User: The target is a CheW-like domain-containing protein from Noviherbaspirillum, possibly just one domain of it, and the binder is a 67-residue minibinder.

Target sequence: MRYLVFHLGKDRYGLATRELVRVLPLMELKALPQAPDYVAGIMNLHGAPVPVIDLCALASGKPHTARYDTRILLVAYPDATGTVHDLGLIAEGVAGFANIDADQLSDTGVSNPQAPYLGEVTAQDGKLLQLVDLPLLLPAQIRDTLFVAAERSVS

Starting binder: DEEIIKIIEKLFQVLNDMYDEILNKYISSYQNGEDEEEIEEIEEKLDIILEFILKLYDIYEKLIEQQ

Folding the sequences together gives this model.
Amino acid sequence: MRYLVFHLGKDRYGLATRELVRVLPLMELKALPQAPDYVAGIMNLHGAPVPVIDLCALASGKPHTARYDTRILLVAYPDATGTVHDLGLIAEGVAGFANIDADQLSDTGVSNPQAPYLGEVTAQDGKLLQLVDLPLLLPAQIRDTLFVAAERSVS
Amino acid sequence: DEEIIKIIEKLFQVLNDMYDEILNKYISSYQNGEDEEEIEEIEEKLDIILEFILKLYDIYEKLIEQQ
């Protein structure tokens, strides 16, 4: 299975290519009042408001660094009802793909309840790569309210 | 030195734009279920361009340090 490789700080992560819609450059975002700090804002995607998450802020509390390889990953995000929404993810060091078979994946053996979206790991070229479980990315409260709040912010 | 740095910055922008364009074609091709050989050909192109970007970035950083 193919995974897009990206970074949050020094750590390497993979997102399944089938969950990707498009990779976009960084752009201006409209602030979303009262949202958690890891909600970077709202982007205008062909006239539609799309919420954008700063993955660095979500994972570590420290916002991303804008560099030549920092991108917005546009993903198809399923809500609790199975309805799919566009969601932007700011990620650093967006570079390349990994082709990983299921037998190459290992459980970490350590749960992080504050980061349930961190899944299985594999070694790629002697370096760890950790998979992101996209449905678990957002806390339930944010998952259930974010897309409605984004629509209301542009009306 | 300044003129060389400006040329490198321009080239860097062109390569990053090319990388993003091919990357989005790759994502689309993968989503459309194109065959393994076509997917691997695009991946090879992305790897070549990325290698060149990284080498150019290393050169750029060394030039900035010398200023």
């Amino acid at each position: 299975m193919r995974y897009l490789v990206f970074h949050l700080g020094k750590d390497r992560y993979g997102l399944a290519t089938r969950e990707l819609v498009r990779v976009l450059p960084l752009m201006e975002l409209k602030a979303l009042p009262q949202a958690p700090d890891y909600v970077a804002g709202i982007m205008n995607l062909h006239g539609a408001p799309v919420p954008v998450i700063d993955l660095c802020a979500l994972a570590s509390g420290k916002p991303h660094t804008a560099r030549y390889d920092t991108r917005i990953l546009l993903v198809a995000y399923p809500d609790a009802t199975g309805t799919v929404h566009d969601l932007g993810l700011i990620a650093e060091g967006v570079a390349g793909f990994a082709n990983i078979d299921a037998d190459q994946l290992s459980d970490t053996g350590v749960s992080n309840p504050q980061a349930p979206y961190l899944g299985e790991v594999t070694a790629q070229d002697g370096k760890l790569l950790q998979l992101v479980d996209l449905p678990l990315l957002l806390p339930a409260q944010i998952r259930d309210t974010l897309f409605v709040a984004a629509e209301r912010s542009v009306s | 030195d300044e003129e060389i740095i400006k040329i490198i910055e321009k080239l860097f922008q062109v390569l990053n734009d090319m990388y993003d364009e091919i990357l989005n074609k790759y994502i689309s091709s993968y989503q459309n279920g194109e065959d393994e050989e076509e997917i691997e050909e695009i991946e090879e192109k992305l790897d070549i361009i990325l290698e060149f970007i990284l080498k150019l970035y290393d050169i750029y950083e060394k030039l900035i340090e010398q200023q």

Where do they meet?

Reply: The binder's two helices lie across a site made largely of strands and loops. The target offers hydrophobic side chains such as L20, V23 and F97, a loop tyrosine, Y68, and several arginines, including R2, R22 and R71. Every structure and binding effect here is computed, with nothing measured by experiment.

User: The first swap is I39L, in the binder's second helix, where I39 grazes target R2. What happens?

Reply: It scores above the start and becomes the running best. L39 also just grazes R2, but binder Y26 gains a hydrogen bond to that arginine while binder Y30 loses one to its backbone. Moving the side chain's branch point may let these neighbors settle differently.

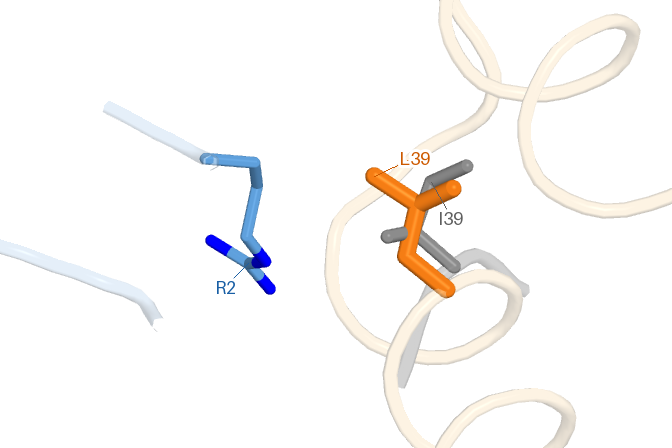
I39L beside target R2, with the old side chain gray, the new one orange and target residues blue. Here and below, any dashes link polar atoms that lie close in one sampled model; the discussion ignores those that don't recur across predictions.

User: Next come D20N and L50F together. D20, in the first helix, forms a salt bridge with target R71, and L50, in the second, brushes target A95.

Reply: The pair scores level with the running best and is set aside. N20 lies against target V23 and hydrogen-bonds to its backbone, while F50 makes no lasting contact. Binder N16 gains a bond to target Y68's backbone, and binder Y19 meets R71, perhaps offsetting the lost salt bridge.

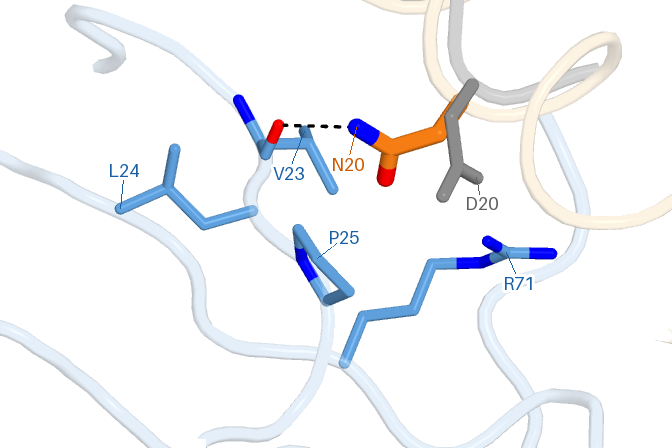
D20N with target V23, L24, P25 and R71.

User: And L50F alone, replacing that leucine near target A95?

Reply: Predicted binding is about the same, so L50 stays. F50 skims target V94 and binder L54 meets target Y68, but the ring seems to find no pocket to fill.

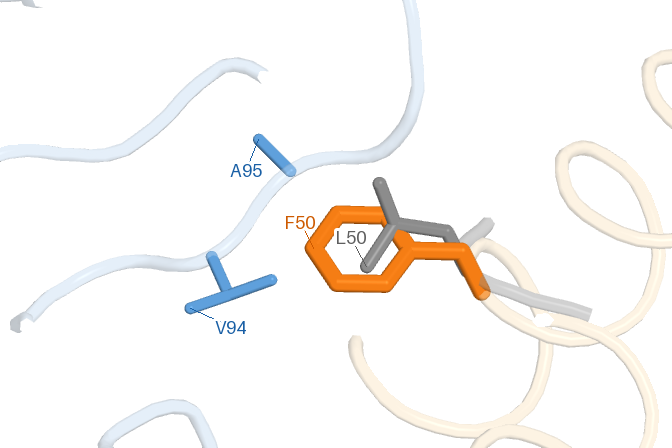
L50F with target V94 and A95.

User: What about L39Y, where the leucine lightly touches target R2?

Reply: This variant is expected to be a weaker binder and is dropped. Tyrosine can stack with arginine, yet Y39 only grazes R2, while binder Y26 rests against it. The contacts don't explain the decline.

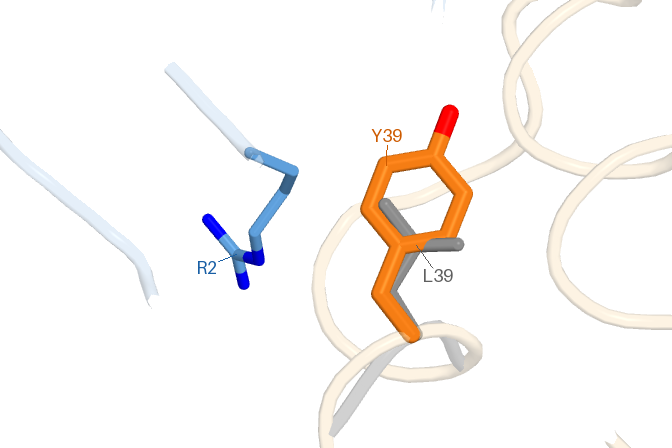
L39Y beside target R2.

User: Binder I27, in the first helix, nestles against target L20, R22 and F97. How does I27A fare?

Reply: It scores far below the running best. The binder has no reliable placement, so no new contacts can be described. Alanine probably leaves a gap where isoleucine fills a hydrophobic patch.

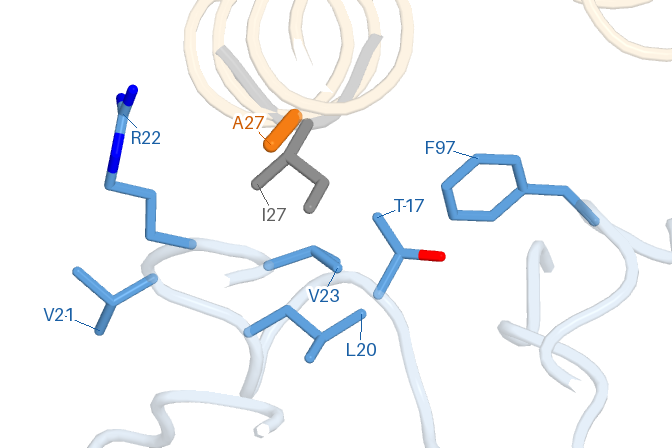
I27A overlaid on the earlier design's pose, with target L20, R22 and F97 among the residues shown.

User: And I27T, at that same spot against target L20, R22 and F97?

Reply: It is predicted to bind far more weakly, again without a dependable pose. Threonine keeps isoleucine's branching but is shorter and carries a hydroxyl. Both results suggest a need for nonpolar bulk, and I27 stays.

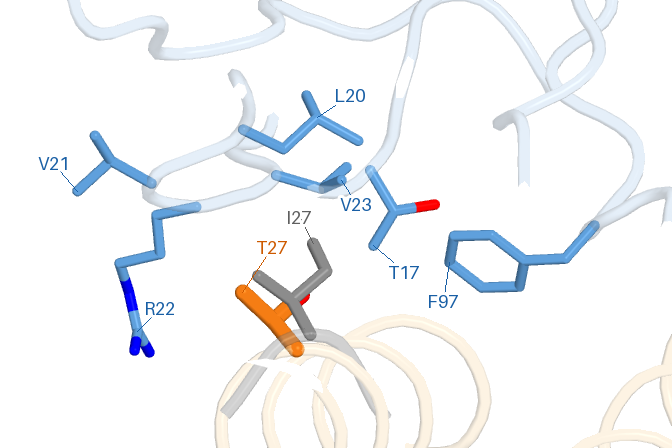
I27T overlaid on the earlier design's pose, near target L20, R22 and F97.

User: Further along that helix, Y30 covers target R2, T17 and R18. What does Y30V do?

Reply: It is expected to hurt, so tyrosine remains. V30 reaches R2 and T17 but misses R18. Binder Y26 and L39 close against R2, but I27 loses target R22 and F97, and binder Q31 loses its bond to R18's backbone. Valine, with neither a broad ring nor a polar group, seems to hold this region less well.

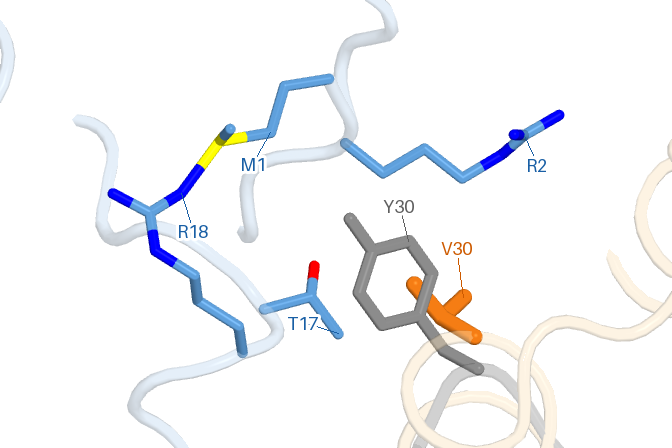
Y30V with target M1, R2, T17 and R18.

User: Binder L23, in the first helix, sits against target V23 and F97. Suppose it becomes isoleucine, L23I?

Reply: The variant scores on a par with the running best and isn't kept. I23 touches the same residues, as suits a side chain of equal size and greasiness, though Q31 stops resting on target R18.

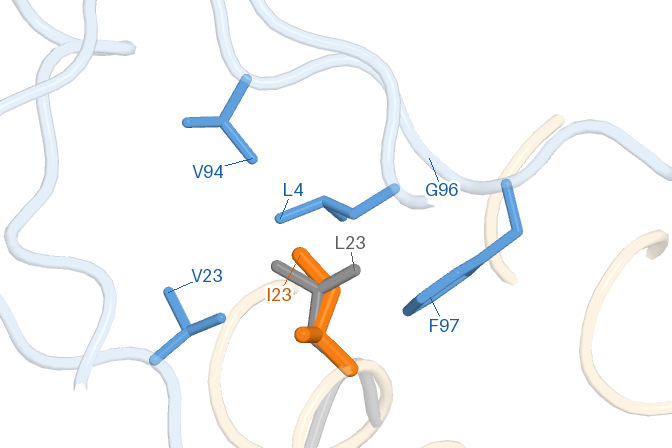
L23I with target L4, V23, V94, G96 and F97.

User: What about L23A, shortening that side chain over target V23 and F97?

Reply: It is predicted to bind more tightly and becomes the running best. A23 only skims F97. Binder Y19, one turn away, now lies against target R71 and A95, and its hydrogen bond moves from the backbone of target G96 to that of A95. Removing bulk plausibly gives the tyrosine room, which isoleucine would not.

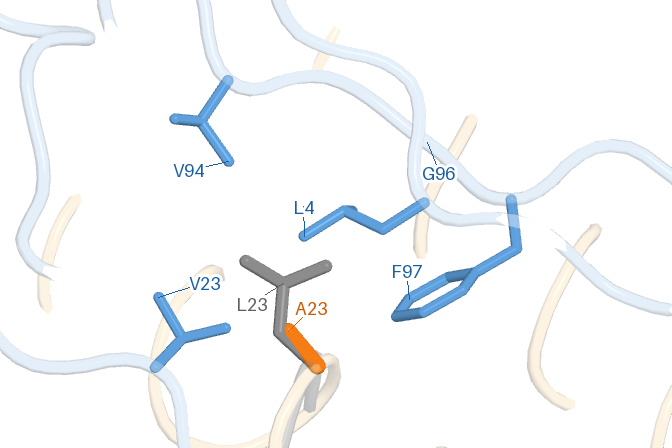
L23A with target L4, V23, V94, G96 and F97.

User: Now D20N with I53S. D20 has its salt bridge to target R71, and I53, in the second helix, leans on target Y68.

Reply: Together they score above the running best, and both are carried forward. N20 brushes target V23, L24, P25 and R71, while S53 still meets Y68. Binder N16 gains hydrogen bonds to R71 and Y68's backbone, and binder Y57 reaches target R67. Some packing by binder Y19, N24 and Q31 is lost. A closer fit to the loop may explain the gain, but neither swap is tested alone, so neither can take the credit.

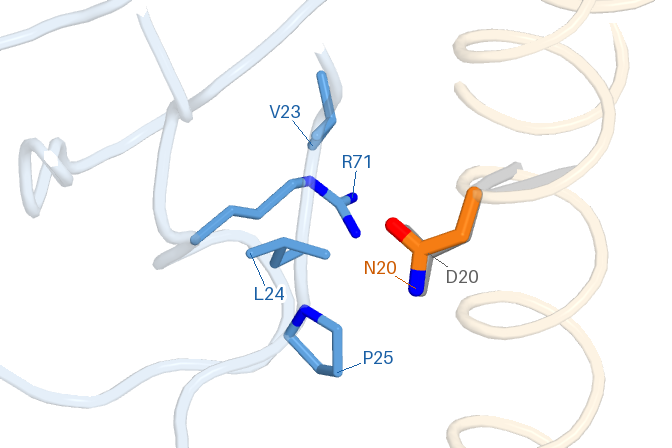
D20N with target V23, L24, P25 and R71.

User: Binder F12, early in the first helix, also rests on target Y68. What of F12L?

Reply: Predicted binding hardly changes, and F12 is retained. L12 has no persistent target contact, while binder N24 regains its packing with target V23. The aromatic pairing appears dispensable.

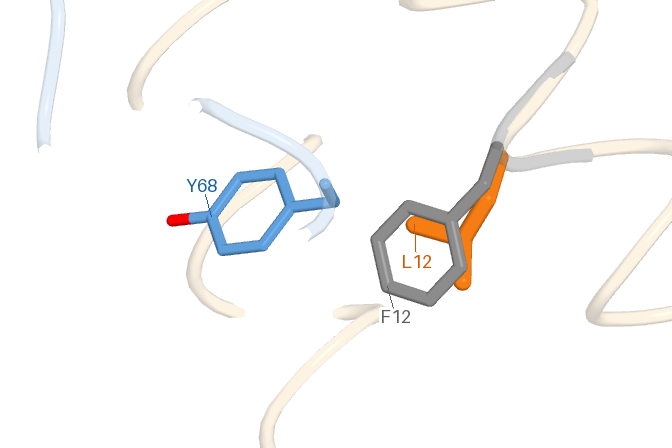
F12L beside target Y68.

User: The next variant combines L46M and Y57W in the second helix. L46 contacts target F97, while Y57 lies against target R67 and Y68 and hydrogen-bonds to R67.

Reply: It is expected to be a much weaker binder and is discarded. The binder adopts a different pose, with M46 skimming target R22 through P25. W57 lands on target R2, F97 and A98 and hydrogen-bonds to N99. Either the flexible methionine or the larger ring could upset the original fit, and this pair can't separate them.

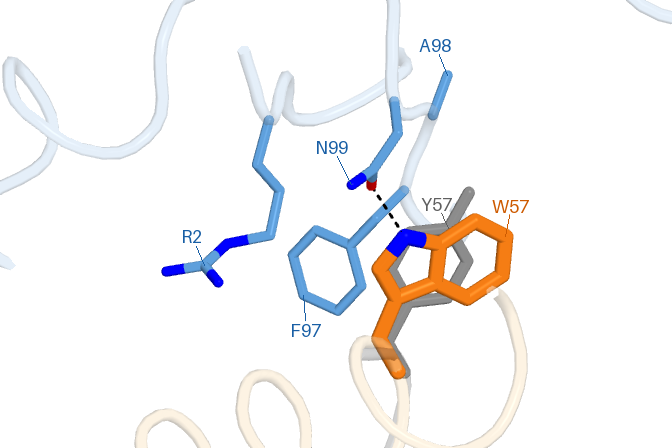
Y57W with target R2, F97, A98 and N99, the old binder overlaid on the new pose.

User: How about L54K? That second-helix leucine just brushes target Y68.

Reply: It scores about even with the running best, which stands. K54 brushes Y68 too. The position probably has enough exposure to solvent to tolerate a charge.

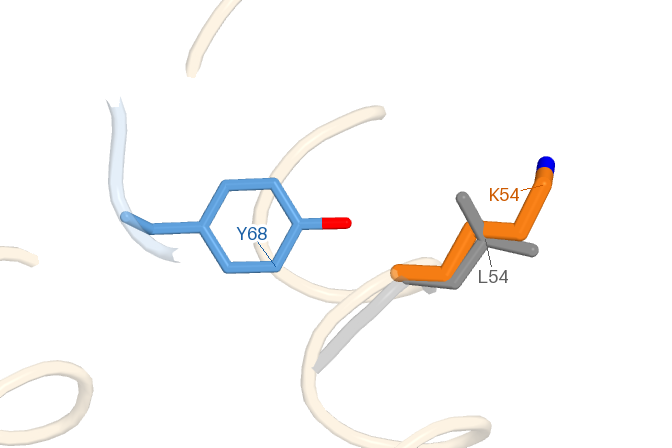
L54K beside target Y68.

User: Binder Y19 lies against target R71 and hydrogen-bonds to the backbone of A95. What follows from Y19R?

Reply: The swap is expected to hurt badly and is rejected. No trustworthy pose emerges. It removes the ring and would put a positive charge near R71, and both changes plausibly contribute.

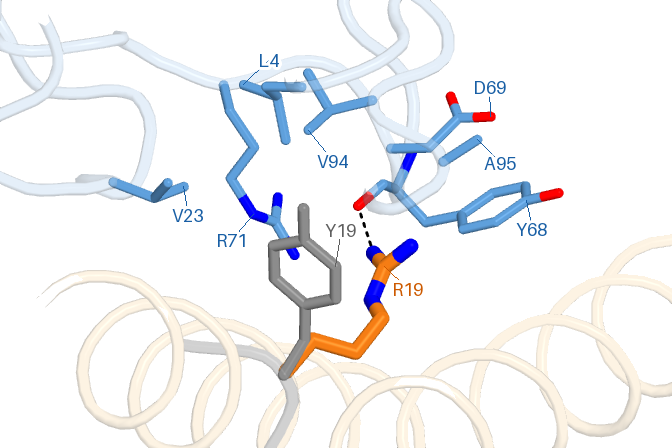
Y19R with target residues including Y68, R71, V94 and A95.

User: And Y19F with E36L? Y19 has those contacts with target R71 and A95, and E36, in the second helix, forms a salt bridge with target R2.

Reply: The pair is predicted to bind more weakly, so neither is kept. F19 rests on R71 and target V94 but has no hydroxyl for the backbone bond, and L36 merely grazes R2. Binder N20 replaces N16 in bonding to R71, and A23 meets target V23. Losing the hydroxyl, the salt bridge or both could account for the decline.

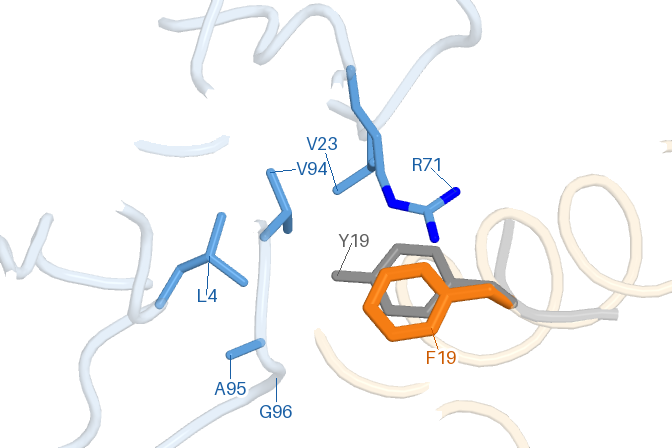
Y19F with target residues including V23, R71, V94 and A95.

User: Back at Y30, which covers target R2, T17 and R18, what does Y30D give?

Reply: Its predicted binding matches the running best closely, and tyrosine stays. D30 lies against R2, forms a salt bridge with it and hydrogen-bonds to T17. Binder L39 also meets R2, while binder E43 loses its own bridge there. Polar bonds seem able to stand in for the ring, an option valine lacks.

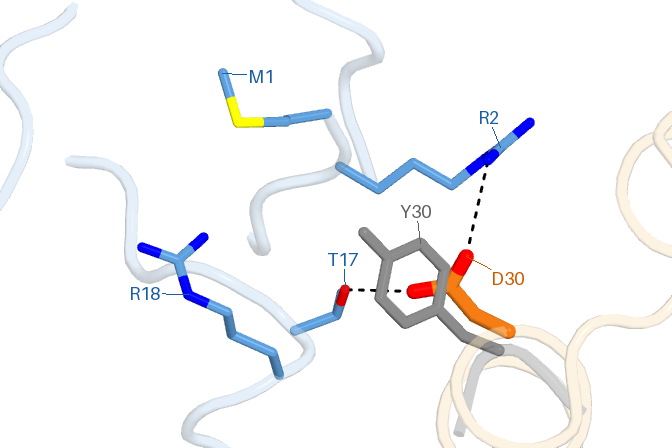
Y30D with target M1, R2, T17 and R18.

User: Next is L54K with E65A. L54 skims target Y68, and E65, near the binder's end, has no regular target contact.

Reply: They score much like the running best and aren't adopted. K54 still skims Y68, A65 stays clear of the target, and Y19 picks up target V94. Both positions look peripheral.

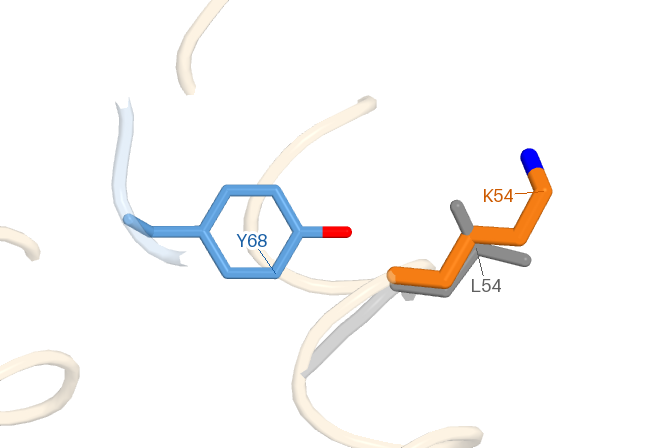
L54K beside target Y68.

User: Binder N20 lightly touches target V23, L24, P25 and R71. What about N20K?

Reply: This variant scores far below the running best and is dropped. The pose changes, leaving K20 against target Y68. A long, positive side chain probably fits poorly beside R71, where the shorter aspartate and asparagine are both accommodated.

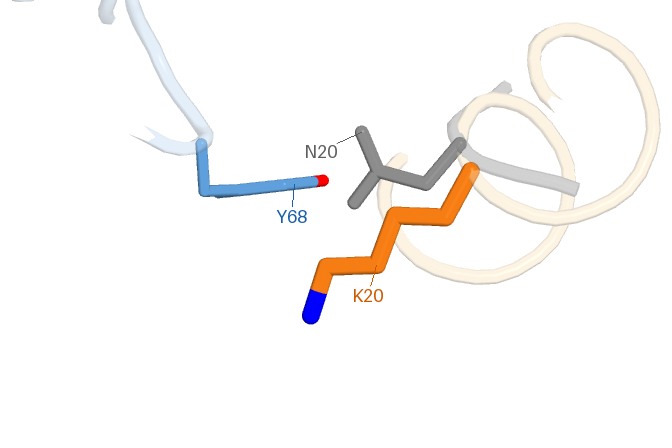
N20K with target Y68, the old binder overlaid on the new pose.

User: And F12I, replacing the ring that rests on target Y68?

Reply: It is expected neither to help nor to hurt appreciably, so F12 stays. I12 grazes Y68, and Y57 loses its packing against target R67. As with leucine, the ring seems to add little.

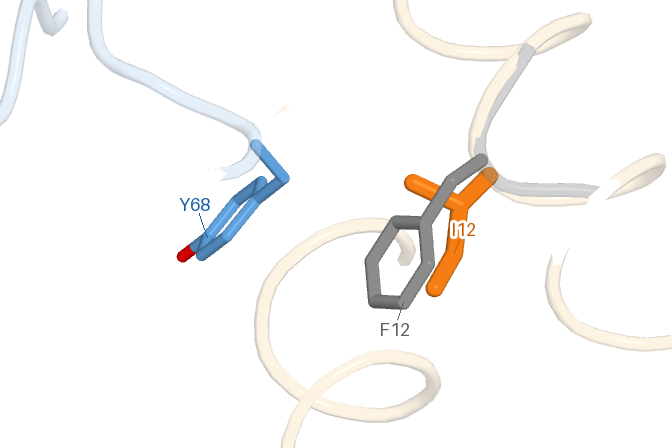
F12I beside target Y68.

User: Which design comes out best overall?

Reply: The one carrying D20N, L23A, I39L and I53S. It is predicted to bind far more tightly than the start, and its modelled interface is confident.

Final binder: DEEIIKIIEKLFQVLNDMYNEIANKYISSYQNGEDEEELEEIEEKLDIILEFSLKLYDIYEKLIEQQ

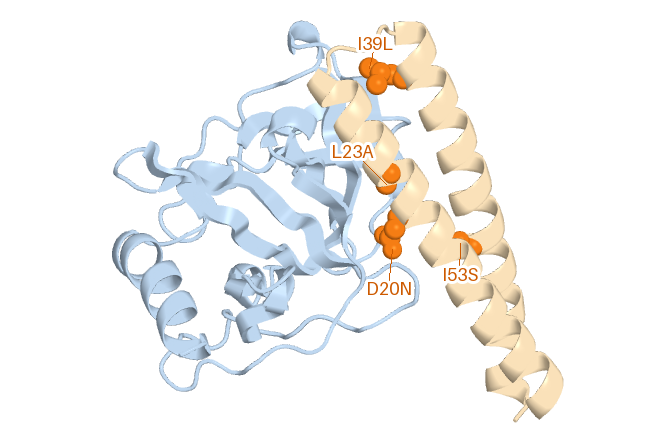
The final complex, with the target pale blue, the binder pale orange and side chains that differ from the start as orange spheres.

User: So what does this target want from a binder?

Reply: The predictions favor a bulky hydrophobic residue at binder position 27, against target L20, R22 and F97. They favor tyrosine at 19, lying on target R71 and bonding to A95's backbone, with a small alanine nearby at 23. Asparagine at 20 and serine at 53 are favored as a pair, accompanied by N16's bonds to the target's Y68 and R71.

Around target R2, the preferred design has leucine at 39, tyrosines at 26 and 30, and glutamates at 36 and 43, though aspartate serves about equally at 30. Binder N24 and Q31 bond to target backbone, L46 contacts target F97, and Y57 holds target R67 and Y68, but their individual worth is untested. Positions 12, 50, 54 and 65 tolerate the swaps tried.

The predictions argue against shrinking I27, placing valine at 30 or tyrosine at 39, and combining L46M with Y57W or Y19F with E36L. They also strongly disfavor a positive side chain at 19 or 20, next to the target's R71.